Scientist: The target is the DUF4351 domain-containing protein from Thiohalocapsa marina, possibly just one domain of it: MTGFVARFTEQGRQQGETHLVLRQLNRRLGSVPDAYRQRIESLLVEQIETLGEDLLDFTGPADLEAWLARH

The starting binder is an antibody Fv: VH: QVQLQESGPGLVKPSETLSLTCTVSGGSVSGYRWSWIRQPPGKGLEWIGYIRSSRSTYYNPSLKSRVTISVDTAKNQFSLNLNSVTAADTAVYYCARTNYFNDPDDLIIAVIAVWGQGTPVTVSS VL: DIVMTQSPLSLPVTPGEPASMSCRSSQSLVEGNGNQRLDWYLQKPGQSPQLLIYLASNRFSGVSDRFSGSGSGTNFTLKISRVEAEDVGVYYCMQTLKKPRTFGPGTKVDIK

The two are predicted to dock like this:
Amino acid sequence: MTGFVARFTEQGRQQGETHLVLRQLNRRLGSVPDAYRQRIESLLVEQIETLGEDLLDFTGPADLEAWLARH
Amino acid sequence: QVQLQESGPGLVKPSETLSLTCTVSGGSVSGYRWSWIRQPPGKGLEWIGYIRSSRSTYYNPSLKSRVTISVDTAKNQFSLNLNSVTAADTAVYYCARTNYFNDPDDLIIAVIAVWGQGTPVTVSS
Amino acid sequence: DIVMTQSPLSLPVTPGEPASMSCRSSQSLVEGNGNQRLDWYLQKPGQSPQLLIYLASNRFSGVSDRFSGSGSGTNFTLKISRVEAEDVGVYYCMQTLKKPRTFGPGTKVDIK
């Protein structure tokens, strides 16, 4: 497997990365509250990519809450 | 295939800075998480920290913020600086790459899968 | 920090026979999706570590099916169904649930 970011095309990168991040969060945490989903959908591309890497270390919803509080 | 090779001085004086470089060949340093792990003589493995493709870092608190991990994309390398070393920092130092893949249910899994050969470092007067 | 322990610390083995070793964590390694955040590595003499098992029970690519991992929560086991001479080395477990990542002290497997 290549690196995490190389999984997307240039044209769909932000939308595809946001969708992937939300899917990974749902798989790891169960569900993502609508308020958090909206905040995630408003992140800059750089922030979405940071979350995409950081979520691999999440073990529960508190980790997402803490992450969003810092970003 | 990607290969990792640690390099740097094998002997460092107490209170000085240990600087190591991991050279990546057969692949790119970009887009991966890179770790440093060490093994004191006759002892087990100790995780030092990592740098993400986003350039964010996390360091083992036991090293008291003496650690800096950085990436040089132009040289296809990443590096470890450990300040103010003592004899307790004597170890073999490994660099390592995290690989990513999907499980059958499309969950992304991250594992430390590729290791350098290790470079011994002695801290002594 | 999550403290990892392993037993036995030394495991003499006979080629052709099974072997088993344990890893224990100071707190549960179960994450929110049910995965067990425990990986196993082998360090052969004079070599760097190599990944054997990830998420407690999944063999990494290219790892012999003689290796199997099991366990849950705080107790984990690595088994070798038929020991071969190339299995000699130190086996480490590592938890990936919390930072810092922590390793067990290792189980040294030797031919007796």
């Amino acid at each position: 497997m290549t690196g995490f970011v190389a999984r997307f095309t240039e044209q769909g990168r932000q939308q595809g990365e946001t969708h992937l991040v939300l899917r990974q969060l749902n798989r790891r945490l169960g569900s993502v509250p609508d308020a958090y989903r909206q905040r995630i959908e408003s992140l800059l591309v750089e922030q979405i990519e940071t979350l995409g890497e950081d979520l691999l270390d999440f073990t529960g919803p508190a980790d997402l809450e803490a992450w969003l509080a810092r970003h | 295939q990607v290969q990792l090779q640690e390099s740097g001085p094998g002997l460092v004086k107490p209170s000085e800075t240990l600087s190591l470089t991991c050279t990546v060949s057969g692949g790119s340093v970009s887009g991966y998480r890179w770790s440093w792990i060490r093994q004191p003589p006759g002892k087990g493995l100790e995780w030092i920290g990592y740098i993400r493709s986003s350039r964010s870092t996390y360091y083992n608190p036991s090293l008291k913020s003496r650690v800096t991990i950085s990436v040089d994309t132009a040289k296809n390398q990443f590096s470890l600086n450990l300040n103010s070393v003592t004899a307790a920092d004597t170890a073999v130092y490994y660099c390592a790459r995290t690989n990513y893949f999907n499980d059958p249910d499309d969950l992304i899994i991250a594992v430390i899968a590729v290791w350098g050969q290790g470079t011994p470092v002695t801290v002594s007067s | 920090d999550i403290v990892m322990t392993q037993s036995p610390l030394s495991l003499p083995v006979t080629p052709g026979e099974p072997a088993s070793m344990s890893c224990r964590s100071s707190q549960s390694l179960v994450e929110g999706n049910g995965n067990q955040r425990l990986d196993w590595y082998l360090q052969k003499p004079g070599q760097s570590p190599q990944l054997l098992i990830y998420l407690a029970s999944n063999r990494f690519s290219g790892v012999s099916d003689r290796f199997s991992g099991s366990g849950s929560g705080t107790n984990f086991t690595l088994k070798i169904s038929r020991v071969e001479a190339e299995d000699v080395g130190v086996y480490y477990c590592m938890q990936t649930l919390k930072k810092p990542r922590t390793f067990g002290p290792g189980t040294k497997v030797d031919i007796k």

How does it sit?

Colleague: Every structure and binding outcome here is a computer prediction, not a measurement. Numbering is sequential along each chain; H: and L: mark the heavy and light chains, and unprefixed residues are the target's. CDR-H3 lies across Arg23, Gln24, Arg27, Arg28 and Leu56. CDR-H2 faces acidic Glu53, Asp54 and Asp57, CDR-H1 reaches the N-terminus, and the light chain meets Arg28, Asp57 and Thr59.

Scientist: Does H:R52S, in CDR-H2, hurt binding?

Colleague: No, it is predicted to help, and becomes the baseline. H:Arg52 forms salt bridges with Asp54 and Asp57, whereas serine only rests against Glu53. But H:Arg33 gains a salt bridge to Glu53, and H:Ser54 a hydrogen bond to Thr50. The smaller residue may let its neighbours settle better.

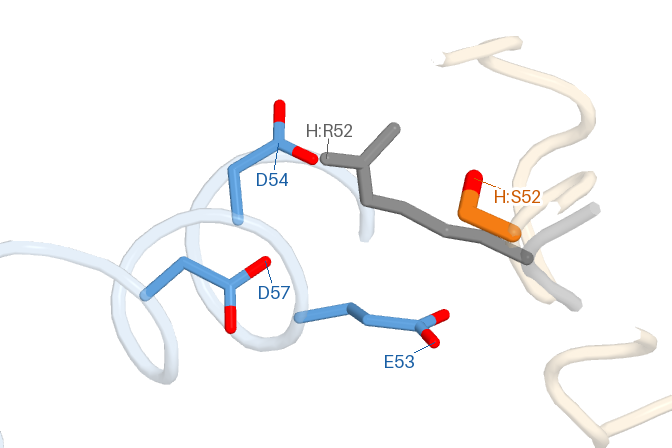
H:R52S beside Glu53, Asp54 and Asp57, with the old side chain gray, the new one orange and target residues blue. The close-ups each come from a single predicted structure, whose polar contacts are dashed; only those that persist from model to model count as bonds in the text.

Scientist: Rank H:I108T, in CDR-H3, against that baseline.

Colleague: They look equivalent in the prediction, so isoleucine stays. Threonine loses the packing against Gln24 but keeps Leu56 and the backbone hydrogen bonds to Gln24 and Arg28, which may matter more.

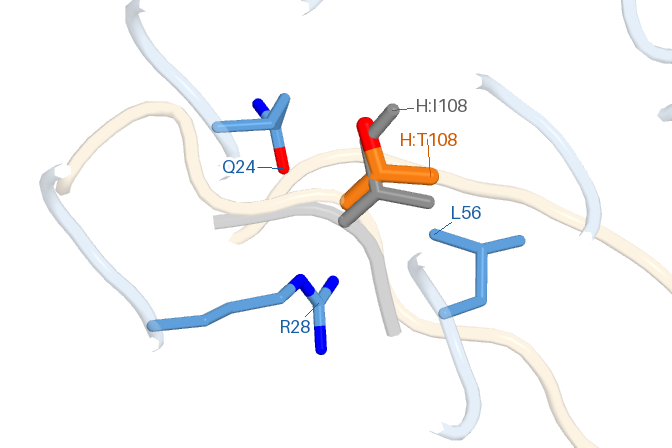
H:I108T with Gln24, Arg28 and Leu56.

Scientist: Does H:D106A+H:L107Y, in the same loop, leave binding intact?

Colleague: No, it impairs predicted binding and is dropped. In the baseline, H:Asp106's backbone hydrogen-bonds to Gln24 and H:Leu107 lies against Arg28. The variant cannot be placed reliably, so its contacts are unknown, and neither mutation can be singled out.

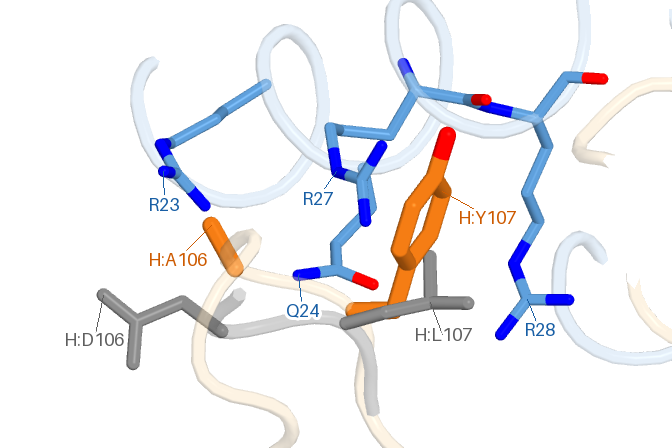
H:D106A+H:L107Y laid onto the baseline pose, with Arg23, Gln24, Arg27 and Arg28.

Scientist: Does L:G32R, in CDR-L1, hurt?

Colleague: No, predicted binding is essentially unchanged, and glycine stays. It only grazes Arg28 and Thr59, while arginine reaches Leu29 and Pro61. A charged side chain may gain little from those nonpolar partners.

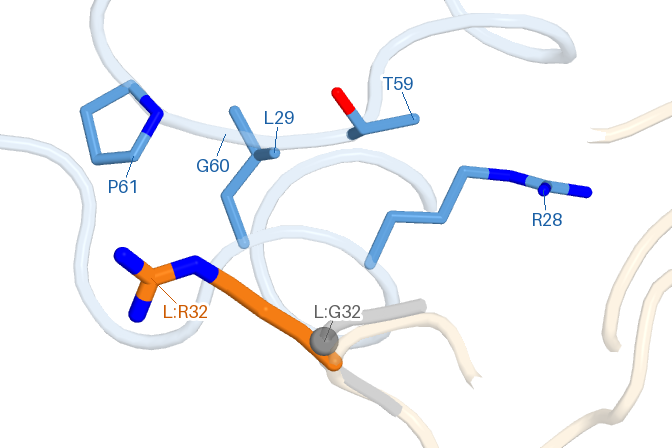
L:G32R with Arg28, Leu29, Thr59, Gly60 and Pro61.

Scientist: Which binds more strongly, H:L107Y alone or the baseline?

Colleague: The baseline is predicted to, so leucine remains. Tyrosine keeps the contact with Arg28 and even adds a hydrogen bond to it, but H:Arg33's packing against Glu53 and H:Ser54's bond to Thr50 disappear. Equivalent variants lose those too, so the contacts don't fully explain it; perhaps the ring fits less well.

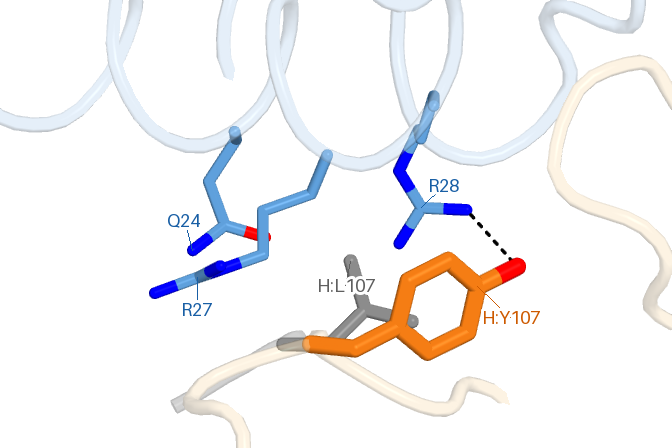
H:L107Y with Gln24, Arg27 and Arg28.

Scientist: Does L:K99R, in CDR-L3, leave binding intact?

Colleague: Yes, essentially untouched in the prediction, and lysine is retained. Both form a salt bridge with Asp57, and arginine also leans against it. Either positive side chain seems to serve.

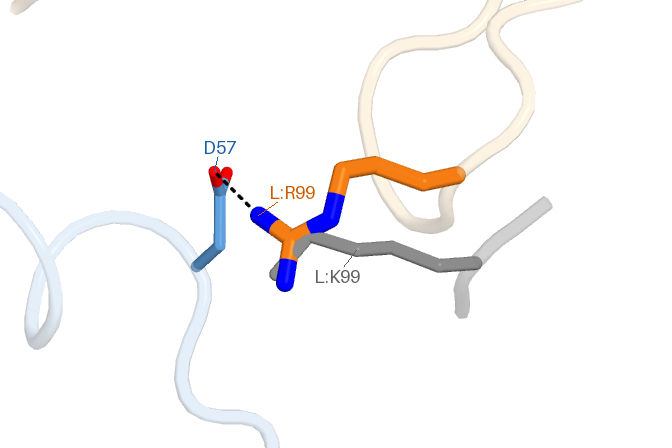
L:K99R with Asp57.

Scientist: Does H:S52E+L:L97H hurt?

Colleague: Yes, it is predicted to hurt, and is discarded. Glutamate puts negative charge beside Glu53 and Asp54, and H:Arg33 loses its salt bridge to Glu53. In CDR-L3, histidine touches Thr59 just as leucine does. Repulsion is a plausible cause, though the mutations aren't separated.

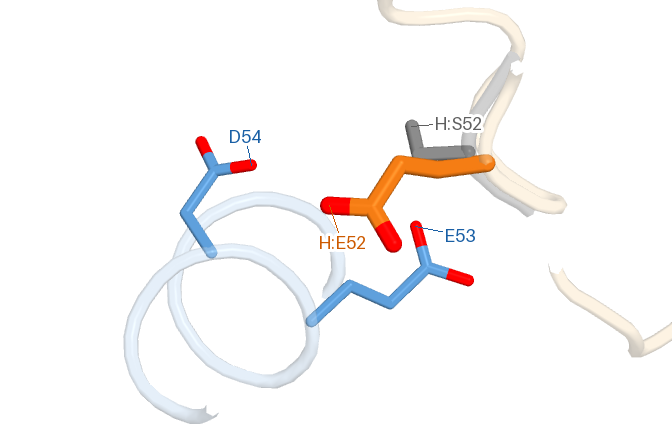
H:S52E with Glu53 and Asp54.

Scientist: How does L:L97P rank against the baseline?

Colleague: The variant appears stronger in the model and is carried forward. Proline keeps leucine's contact with Thr59, and neighbouring L:Lys98 gains a hydrogen bond to that residue. Proline restricts the backbone, which may position the loop favorably.

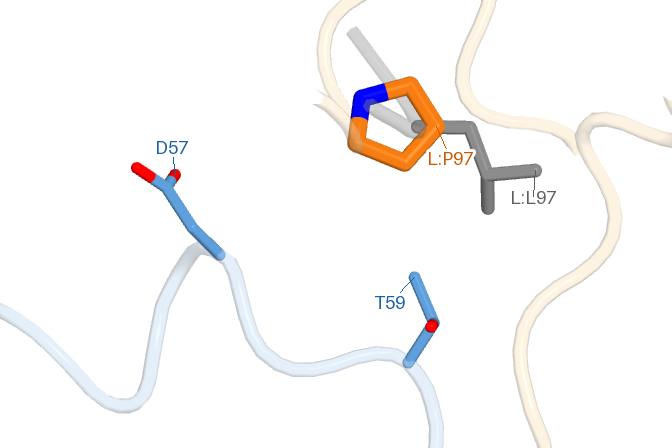
L:L97P with Asp57 and Thr59.

Scientist: Does H:L107G leave binding intact?

Colleague: No, predicted binding is far worse, so it is rejected. Glycine removes the side chain that lies against Arg28, and no dependable binding orientation emerges. It may also loosen CDR-H3. With tyrosine also worse, leucine's size and shape seem to suit this spot.

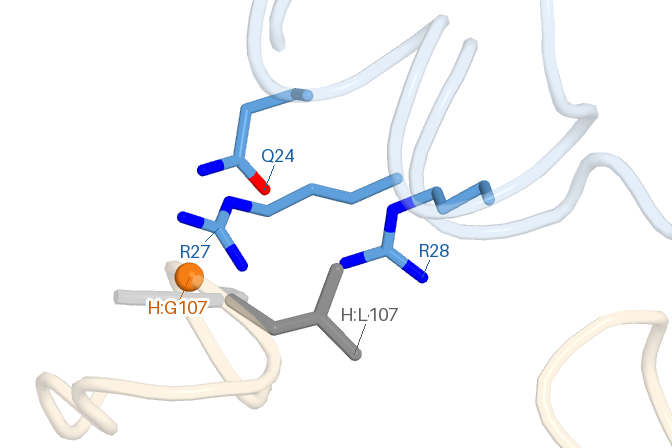
H:L107G laid onto the baseline pose, with Gln24, Arg27 and Arg28.

Scientist: Does L:G32W hurt?

Colleague: No, it should help, by the prediction, and joins the baseline. Where glycine makes scant contact, tryptophan covers Leu29, Gly60 and Pro61 and hydrogen-bonds to Leu29's backbone. Its own backbone bonds to Thr59's, although L:Lys98's bond there is lost. A broad ring apparently suits this nonpolar patch better than arginine.

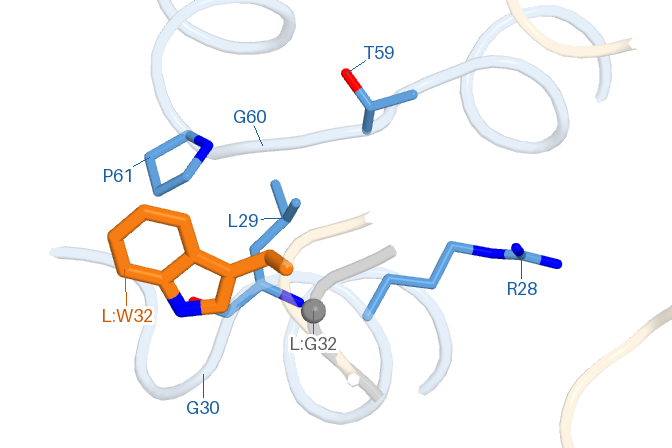
L:G32W with Arg28, Leu29, Gly30, Thr59, Gly60 and Pro61.

Scientist: Which is stronger, H:S54T in CDR-H2 or the baseline?

Colleague: Neither; they are predicted to be equivalent, and serine stays. Both hydroxyl-bearing residues touch Glu49 and Thr50 and hydrogen-bond to Thr50. The extra methyl finds no new partner.

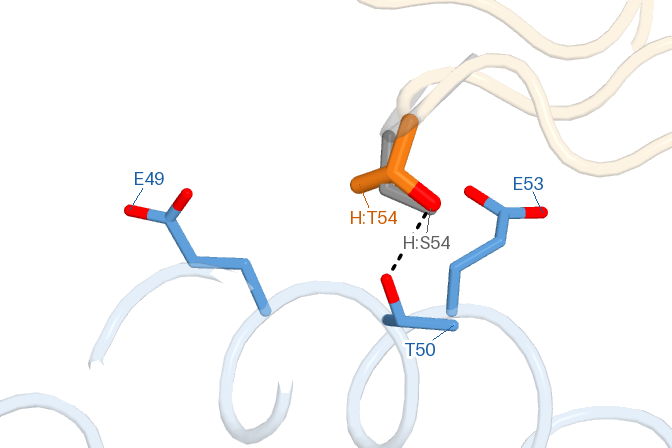
H:S54T with Glu49, Thr50 and Glu53.

Scientist: Does H:R33K, in CDR-H1, leave binding intact?

Colleague: No, it weakens predicted binding, so arginine stays. H:Arg33 forms salt bridges with Glu53 and Asp57 and hydrogen-bonds to Glu53's backbone. Lysine merely touches Glu53. Charge alone seems insufficient: arginine's wide guanidinium group can span partners that lysine's amine misses.

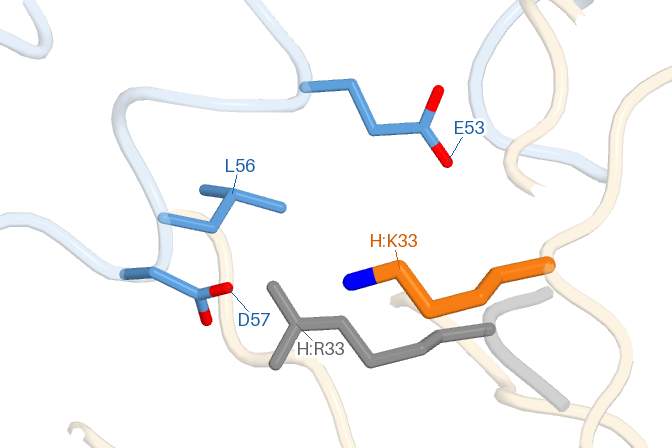
H:R33K with Glu53, Leu56 and Asp57.

Scientist: Does H:S52N hurt?

Colleague: No, modelled binding is about the same, and serine is kept. Asparagine still contacts Glu53 and adds a hydrogen bond to Asp54, perhaps offset by losses elsewhere, including L:Arg37's salt bridge to Asp57. Compact neutral residues appear comfortable here.

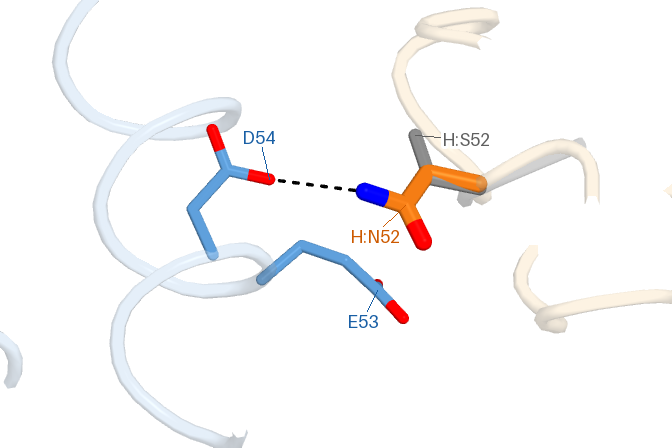
H:S52N with Glu53 and Asp54.

Scientist: Rank H:S53D+H:Y100W against the baseline.

Colleague: The baseline binds more strongly in the prediction, and stands. H:Ser53 and, in CDR-H3, H:Tyr100 each hydrogen-bond to Glu53. Aspartate bonds to it through the backbone but brings like charge close, while tryptophan keeps only the Leu56 contact. H:Arg33's salt bridge to Glu53 also goes. Either mutation could be responsible.

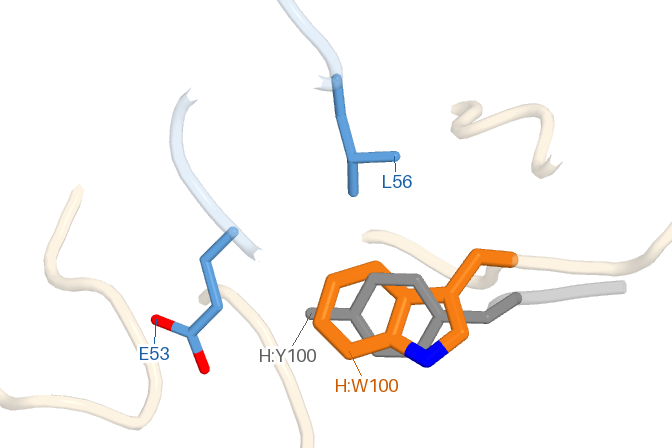
H:Y100W with Glu53 and Leu56.

Scientist: On the present baseline, does H:I108T leave binding intact?

Colleague: Yes, it is again predicted to be essentially untouched, and isoleucine stays. Threonine trades packing against Leu20 and Gln24 for another hydrogen bond to Gln24. The backbone bonds and Leu56 contact persist, as before.

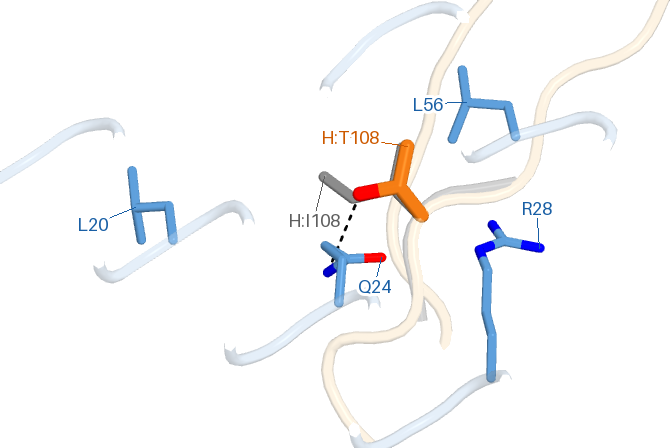
H:I108T with Leu20, Gln24, Arg28 and Leu56.

Scientist: Does H:Y100R+L:P97L hurt?

Colleague: No, the pair is predicted to help, and both are adopted. Arginine turns tyrosine's hydrogen bond to Glu53 into a salt bridge while still lying against Leu56. Leucine returns to L:97, touching Thr59 as proline does. The new charge pairing is an appealing explanation, but no variant isolates it.

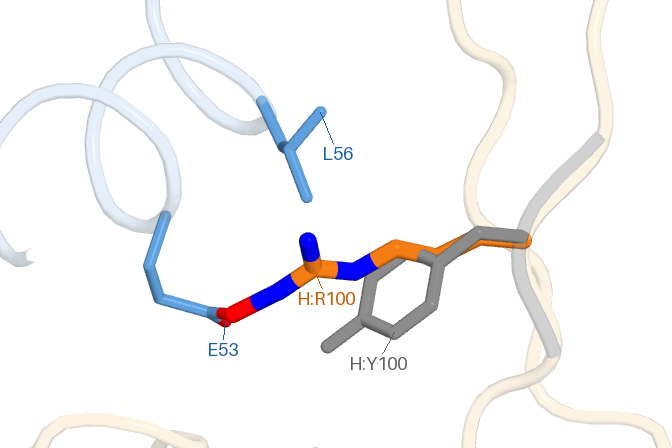
H:Y100R with Glu53 and Leu56.

Scientist: Which design is best overall?

Colleague: That last variant, which differs from the start by H:R52S+H:Y100R+L:G32W. It has a confidently modelled interface and far better predicted binding than the start.

Its sequence is: VH: QVQLQESGPGLVKPSETLSLTCTVSGGSVSGYRWSWIRQPPGKGLEWIGYISSSRSTYYNPSLKSRVTISVDTAKNQFSLNLNSVTAADTAVYYCARTNRFNDPDDLIIAVIAVWGQGTPVTVSS VL: DIVMTQSPLSLPVTPGEPASMSCRSSQSLVEWNGNQRLDWYLQKPGQSPQLLIYLASNRFSGVSDRFSGSGSGTNFTLKISRVEAEDVGVYYCMQTLKKPRTFGPGTKVDIK

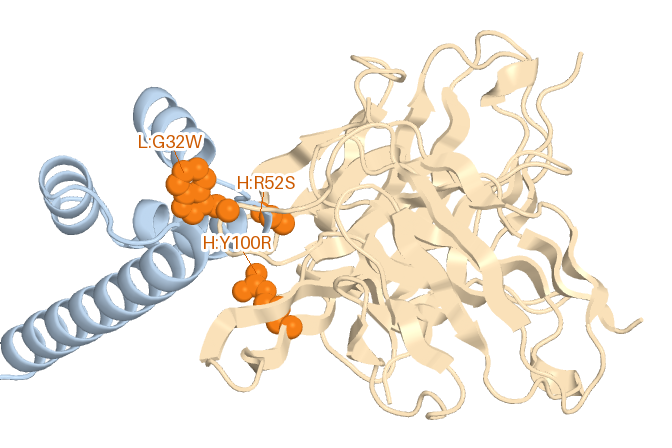
The final complex, with the target pale blue, the binder pale orange and side chains that differ from the start as orange spheres.

Scientist: So what does this target want from a binder?

Colleague: The predictions favor well-placed positive charge facing Glu53 and Asp57: arginine specifically at H:33, probably arginine at H:100, and lysine or arginine at L:99, alongside L:Arg101. They prefer a compact neutral residue at H:52, and accept serine or threonine at H:54. Against Arg28 they favor leucine at H:107, while H:108 can be isoleucine or threonine, both preserving the backbone bonds and Leu56 contact. At L:32 they favor tryptophan over Leu29, Gly60 and Pro61.

They argue against lysine at H:33, arginine at H:52, and glycine or tyrosine at H:107. More tentatively, since those mutations come only in pairs, they disfavor acidic residues at H:52 and H:53, next to the target's own negative charge.